Designing a minibinder for a Streptomyces Htaa domain-containing protein

Target sequence: MDAPVRGAWLRAGISRDGGPLVETGHVVWLQSGTLYADSRGFAGRTSYDGDQVTFHHDVGTPGHDVGTLRSEGTRMIETGTNLDGSTFMEVWTPLSAGDGPDGSWSVAGTQTVRVGSHVVHVDAAGGAHFDLTGTMMADVDAAALNEDAYSAAVRGHLFASITGLGVDGY

Starting binder sequence: SFREAVERYVARLREALDSPDVEVHALPVRKVNGQLRAEVYVLEGGRIFRFLLYDNEGRMSIHVKELDAAERAEALAKIR

This is the structural model for those sequences.
Amino acid sequence: MDAPVRGAWLRAGISRDGGPLVETGHVVWLQSGTLYADSRGFAGRTSYDGDQVTFHHDVGTPGHDVGTLRSEGTRMIETGTNLDGSTFMEVWTPLSAGDGPDGSWSVAGTQTVRVGSHVVHVDAAGGAHFDLTGTMMADVDAAALNEDAYSAAVRGHLFASITGLGVDGY
Amino acid sequence: SFREAVERYVARLREALDSPDVEVHALPVRKVNGQLRAEVYVLEGGRIFRFLLYDNEGRMSIHVKELDAAERAEALAKIR
């Protein structure tokens, strides 16, 4: 049984096969308990064996990722080897999220994780990071008081099912 | 292509948000630091929400944020 973790992480970059550290996108990993969501479009459970973590892809892109985590100041360094034998190093920086509220919600084919002022929602089509500022925070907070409506509030208002719009690969 | 995916996403977004009080403004896809990106702005009752759409190895990643006052002014200049 792995220890629960809490985190809101923005990827600062990825290095492949010892190459340069590069970031060209917006990659956010949220962790609440044993559940996580990644804005690249996969989510699921994590399991730990010491400093080795397995990200199970229960939702979204199939598979799993295995990495070794270490702290470096406030940064988290994830290293590992892909299925094709290539290596990677991802550098994660903490996002300011506040003390909560936090949560994780799974419905067949989707998973949503909230860590304070951040939400990541994943479905078969991809992932979306919601940076809860302004009026979005109030909408999500009201929905959190009614667990049945939480996913609907995040997905159902102005921004309903946006990540579920069925964007096939290109 | 990513461009086609953005077009489909924006079309579905416009359909989902079809209201006289809502405007959806999609800027052309552009390349930023070697990666294709699209910006979509949704205007509702003086509020502006920015959707940044990223090409993530054949899947779309999205960053959604409600803009503050300075960000709204910048966005309005872009979408005119």

All structures and binding outcomes here are computed rather than measured.

Mutant 1. Following V22P+E44L, the binder is predicted to bind more weakly than the starting design, which is kept. Neither position, in binder strands 1 and 3 respectively, has a steady target contact before or after. Binder Arg47 even gains a salt bridge to target Asp139, so the contacts do not explain the decline. Proline, lacking a backbone NH, may disturb its strand.

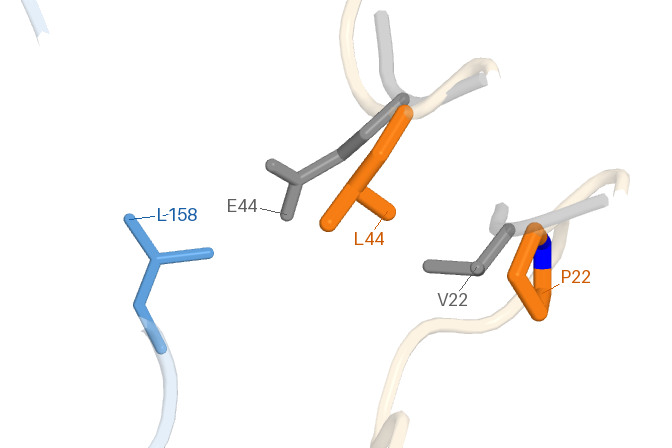
E44L+V22P near target Leu158, with old side chains in gray, new ones in orange and target residues in blue. These views use one predicted model apiece and draw its polar contacts as dashes; the discussion ignores those that don't recur across predictions.

Mutant 2. For the Y9F variant, predicted binding improves, making it the best design so far. In binder helix 1, Tyr9 rests against target Leu165, whereas Phe9 meets target Val167. Removing the hydroxyl plausibly suits this nonpolar loop. Binder Arg59 and Glu66 also gain contacts, but the same ones appear in the unsuccessful mutant 1.

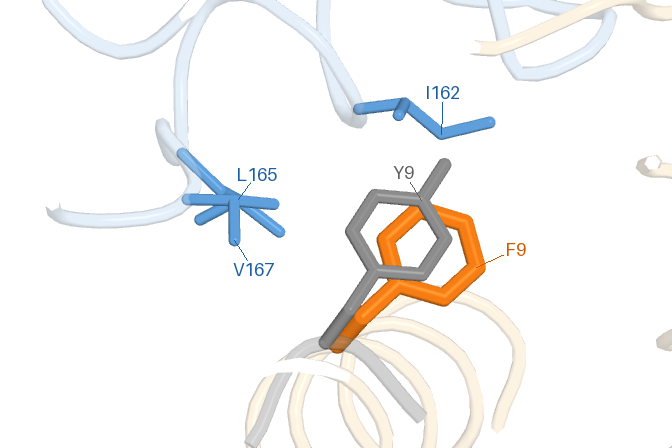
Y9F with target Ile162, Leu165 and Val167.

Mutant 3. Consider V64I+E66P. Relative to the best design so far, predicted affinity is sharply lowered, and both edits are dropped. In binder strand 5, Ile64 retains valine's backbone hydrogen bonds to target His129 and Asp131 and its packing on Phe130, and also reaches Ile162. Pro66, however, loses glutamate's hydrogen bonds to target Thr133 and Thr135, while binder Arg47 parts from Thr135. The proline is therefore the likelier cause.

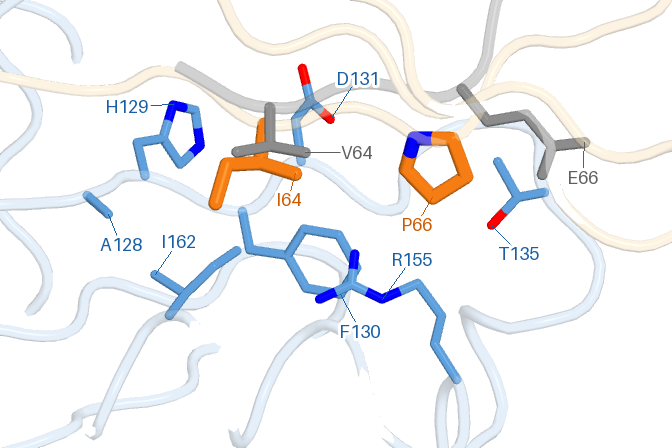
V64I+E66P with target residues including His129, Phe130, Asp131, Thr135 and Ile162.

Mutant 4. Introducing S61E greatly decreases predicted affinity, and the edit is rejected. Ser61, in binder strand 5, hydrogen-bonds to the backbone of target Ser39. With glutamate there, the complex cannot be modelled reliably, so the new contacts are unknown. A site that fits serine's small hydroxyl may have no room for a longer side chain.

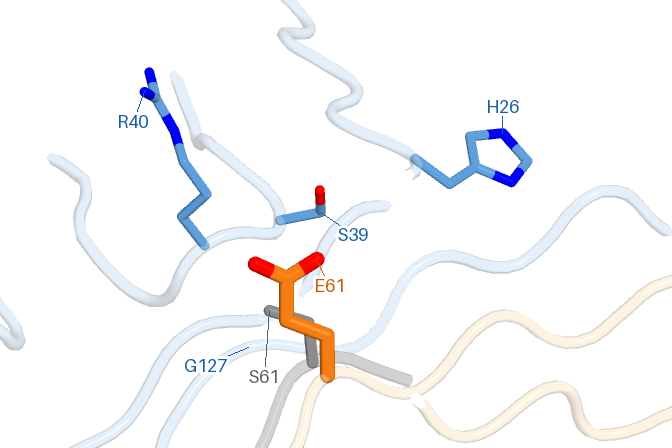
S61E with target His26, Ser39, Arg40 and Gly127.

Mutant 5. The result for F2M is that predicted binding holds about steady, so Phe2 stays. In binder helix 1, either side chain lies against target Tyr170, suggesting that a flexible hydrophobic group can stand in for the ring. Hydrogen bonds from binder Arg59 to target Tyr170 and from binder His63 to target His26 disappear at little apparent cost.

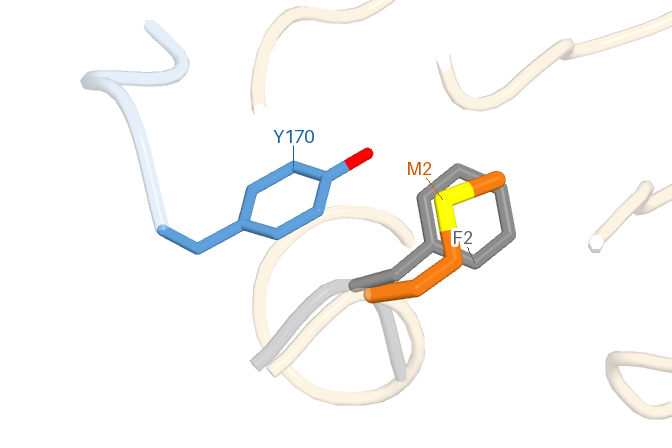
F2M with target Tyr170.

Mutant 6. Following R47S, the binder is expected to bind more weakly, and arginine is retained. From binder strand 4, Arg47 both packs against and hydrogen-bonds to target Thr135, which Ser47 only grazes. Binder Glu66 also loses contact with target Met136. Serine is polar, but seems too short to span the gap to this target helix.

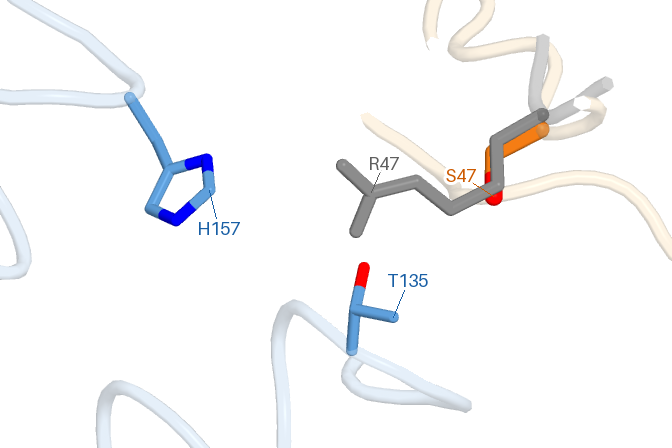
R47S with target Thr135 and His157.

Mutant 7. For the R12E variant, predicted binding is worse, and the edit is discarded. Arg12, in binder helix 1, lies along target Leu165 and hydrogen-bonds to the backbone of Gly166. Glu12 does neither and merely brushes target Ser161. Arginine probably suits this loop because it combines a long nonpolar stem with donors for backbone carbonyls, which a carboxylate cannot supply.

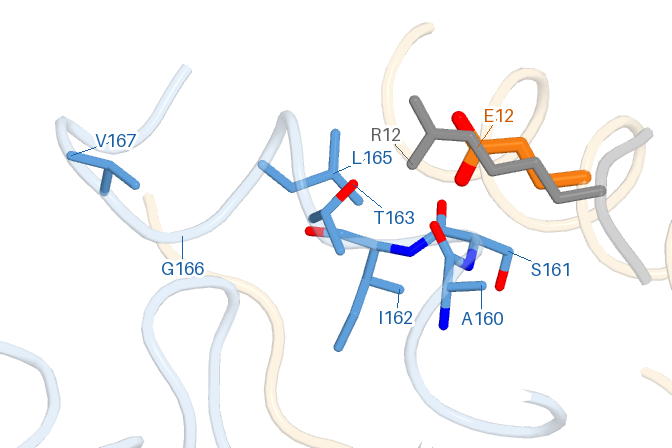
R12E with target residues including Ser161, Leu165 and Gly166.

Mutant 8. Consider N33K+H63N. Predicted affinity falls far below that of the best design so far, and neither edit is kept. Binder loop residue 33 scarcely reaches target Thr24 in either form. In binder strand 5, His63 packs against target His26 and His129 and hydrogen-bonds to His26. Asn63 still touches His26, but exchanges the other contacts for hydrogen bonds to target His129 and Asp131. These may be poor compensation for a ring, although the two edits are not separated.

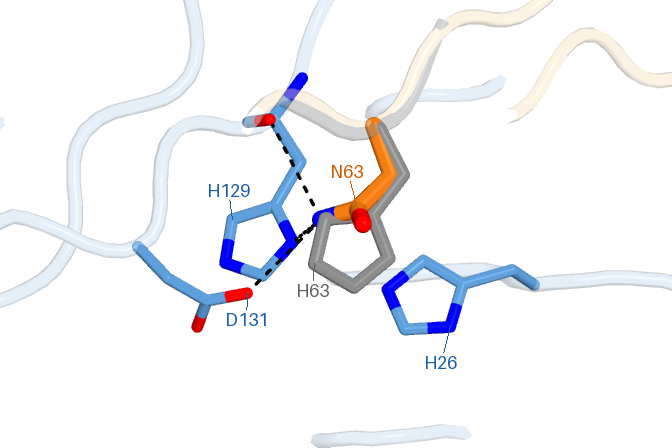
H63N with target His26, His129 and Asp131.

Mutant 9. Introducing L13V+V64R severely decreases predicted affinity, and the pair is rejected. Leu13, in binder helix 1, has no steady target contact at this stage, while binder Val64 pairs with the target strand and sits against Phe130. The mutant has no dependable modelled position on the target. Arginine may be too large and charged for valine's nonpolar site, or shortening Leu13 may loosen the binder's fold.

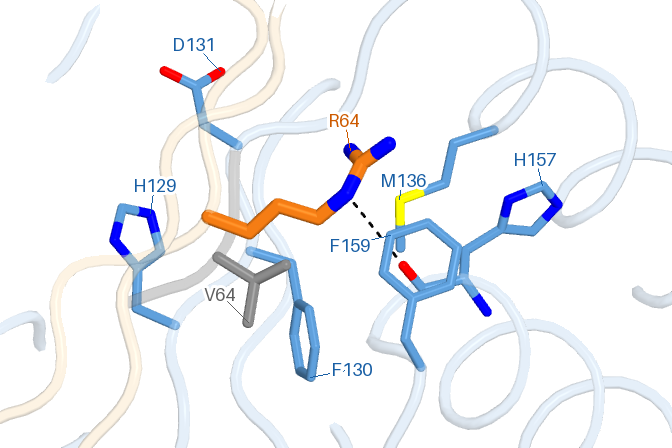
V64R with target residues including His129, Phe130, Asp131 and Met136.

Mutant 10. With V42R+E66Y, predicted binding deteriorates greatly, and both edits are dropped. Val42, in binder strand 3, makes no steady target contact, whereas binder Glu66 hydrogen-bonds to target Thr133 and Thr135 and packs along Gly134 to Met136. The mutant's placement is too uncertain to assign contacts. Tyrosine probably cannot replace the carboxylate at the start of the target helix, but Arg42 could also be disruptive.

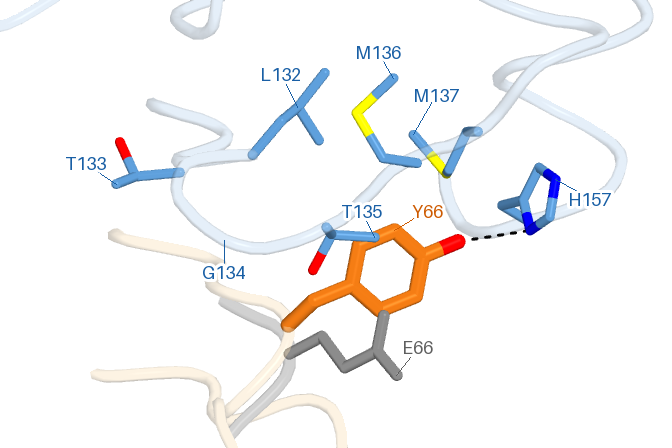
E66Y with target Leu132 through Met137 and His157.

Mutant 11. Following F51L+H63Y, the binder is predicted to bind more strongly, and this becomes the best design so far. In binder strand 4, Phe51 packs against target Leu158 and Ile162, while Leu51 shows no steady contact in this model. Binder Tyr63 keeps a ring against target His26 and His129 and hydrogen-bonds to Asp131 instead of His26. Together with mutant 8, this suggests that position 63 favors an aromatic side chain, though Leu51 may share the credit.

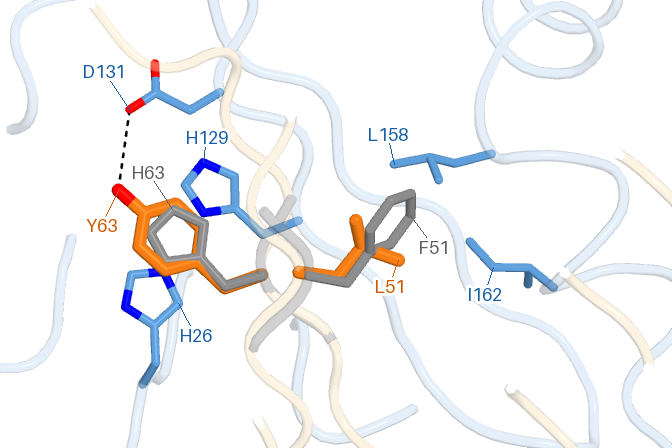
H63Y+F51L with target His26, His129, Asp131, Leu158 and Ile162.

Mutant 12. For the F9T+R59Y variant, predicted binding is worse, so neither edit is adopted. Binder Phe9 now rests on target Leu165, a contact that Thr9 loses. In binder strand 5, Tyr59 gives up arginine's hydrogen bonds to target Thr61 and the Ala124 backbone. It packs on target Thr61 and Gly169 instead, and its backbone hydrogen-bonds to Tyr170. Either the lost ring at 9 or the lost donors at 59 could account for the decline.

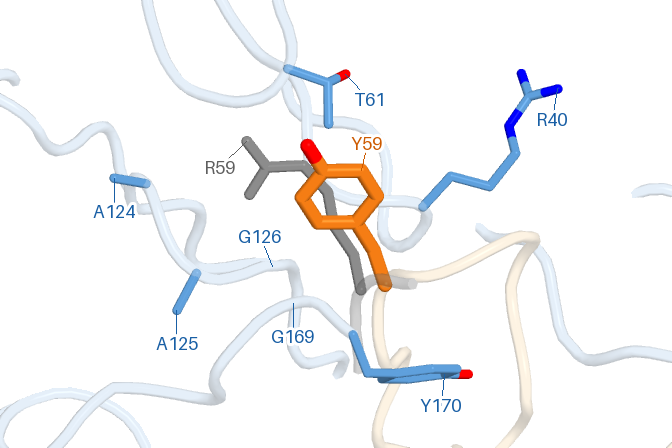
R59Y with target residues including Thr61, Ala124, Gly169 and Tyr170.

Mutant 13. Consider Y54F+N56D, both in binder strand 4. Predicted affinity is lowered, and the best design so far stands. Phe54 lies against target Gly25 and His26 just as tyrosine does. Asp56 loses asparagine's packing and hydrogen bond with target Arg40, despite carrying the opposite charge to that residue. Binder Met60 and Ser61 also lose hydrogen bonds to target Gly127 and Ser39. The contacts point toward Asp56, without clearing Phe54.

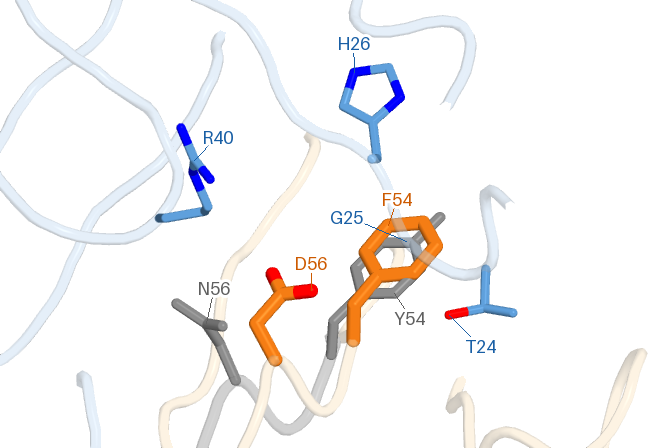
Y54F+N56D with target Thr24, Gly25, His26 and Arg40.

Mutant 14. Introducing N33R leaves predicted affinity essentially unchanged, and the edit is not carried forward. Arginine reaches from the binder loop to pack on target Thr24, which asparagine hardly touches. Binder Met60 gains contact with target Val167, while binder Glu66 loses its backbone hydrogen bond to target Thr133. These changes may cancel, or the loop contact may matter little.

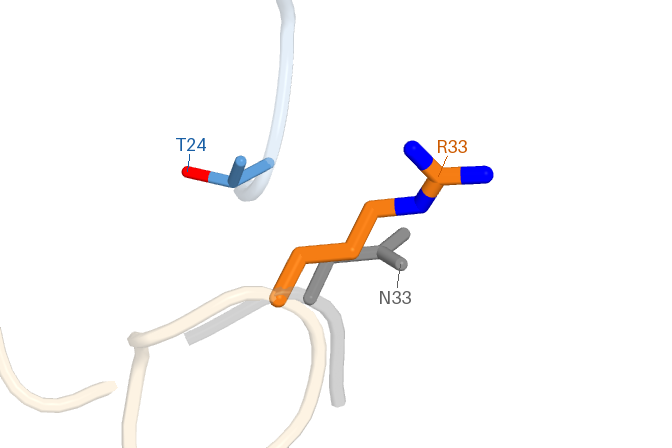
N33R with target Thr24.

Mutant 15. The result for Q35N+N56E is that predicted binding improves, giving a new best design so far. In binder strand 3, Asn35 stays against target Thr24 but lacks glutamine's hydrogen bond to the Gly25 backbone. Binder Glu56 likewise keeps its packing on target Arg40 but loses asparagine's hydrogen bond. With binder Arg37 and Met60 also losing hydrogen bonds, the contacts do not explain the gain. Glutamate, longer than aspartate, may be better placed to attract Arg40, although no salt bridge appears and neither edit is tested alone.

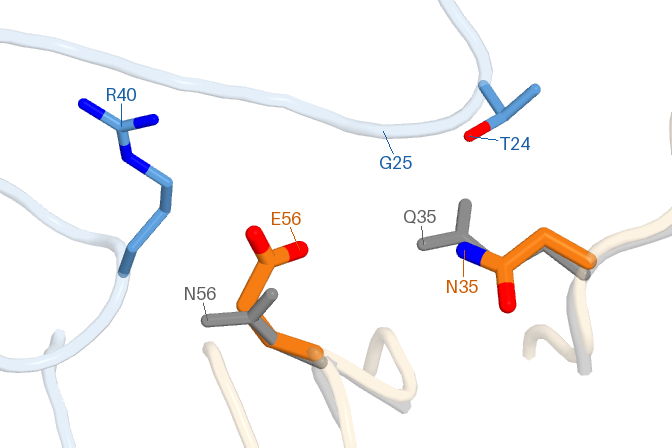
N56E+Q35N with target Thr24, Gly25 and Arg40.

Mutant 16. Following S61N+E66L, the binder is predicted to bind far more weakly, and both edits are rejected. Binder Asn61 keeps the hydrogen bond to the target Ser39 backbone and adds one to that of His26. Binder Leu66 loses glutamate's hydrogen bonds and packing with target Thr135 and Met136, and binder Arg47 loses its contacts with target Thr135 and Asp139. The loss of this polar cluster is the likelier cause, though a larger residue at 61 may contribute.

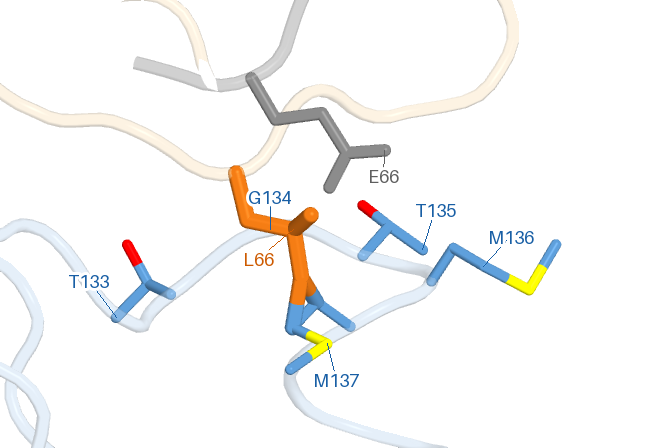
E66L with target Thr133 through Met137.

Mutant 17. For the F49I variant, predicted binding is about the same, and Phe49 stays. In binder strand 4, both side chains pack against target Met136 and Leu158. Binder Val42 and Val64 gain contacts with target Leu158 and Met136, respectively. This patch appears to need hydrophobic bulk more than an aromatic ring.

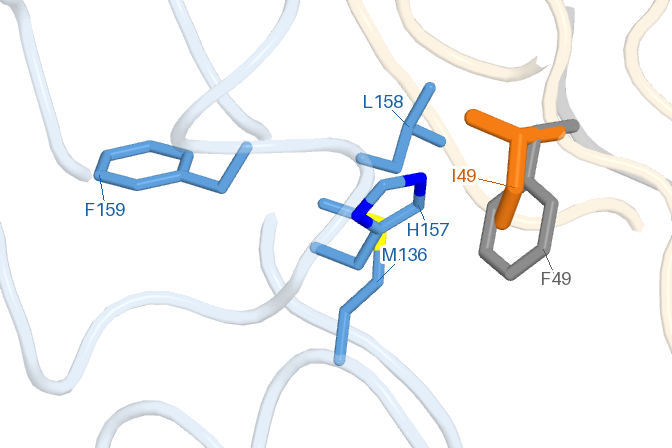
F49I with target Met136, His157, Leu158 and Phe159.

The best design overall is mutant 15, which carries Y9F+Q35N+F51L+N56E+H63Y. It has a confidently modelled interface and is predicted to bind far better than the starting design.

Final binder sequence: SFREAVERFVARLREALDSPDVEVHALPVRKVNGNLRAEVYVLEGGRIFRLLLYDEEGRMSIYVKELDAAERAEALAKIR

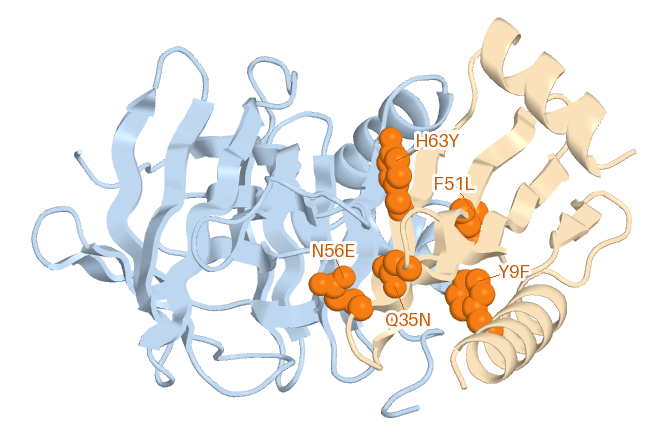
The whole final complex, with the target in pale blue, the binder in pale orange and side chains that differ from the start as orange spheres.

Against this target, the predictions favor a binder strand that pairs through Ile62 and Val64 with target Gly127, His129 and Asp131. Along that strand, they favor a small serine at 61, an aromatic ring at 63 against target His26 and His129, and a compact hydrophobic residue at 64 against target Phe130. Binder Glu66 and Arg47 supply long polar side chains to the target helix that begins at Thr135. Every mutant replacing Glu66 fares far worse, although each carries a second edit.

The target's nonpolar surfaces favor hydrophobic partners. Binder Phe9 and the stem of Arg12 cover target Leu165, with the arginine's tip bonding to the loop backbone. Binder position 49 accepts phenylalanine or isoleucine against target Met136 and Leu158, and position 2 accepts phenylalanine or methionine against target Tyr170. In the final model, binder Leu51 reaches target Ile162 and binder Glu56 lies against target Arg40, though the value of each alone is unknown.

The predictions argue most directly against glutamate at binder positions 12 and 61 and serine at 47. Paired edits also caution against losing the ring at 9 or 63, placing arginine at 64 or aspartate at 56, and putting proline in a strand.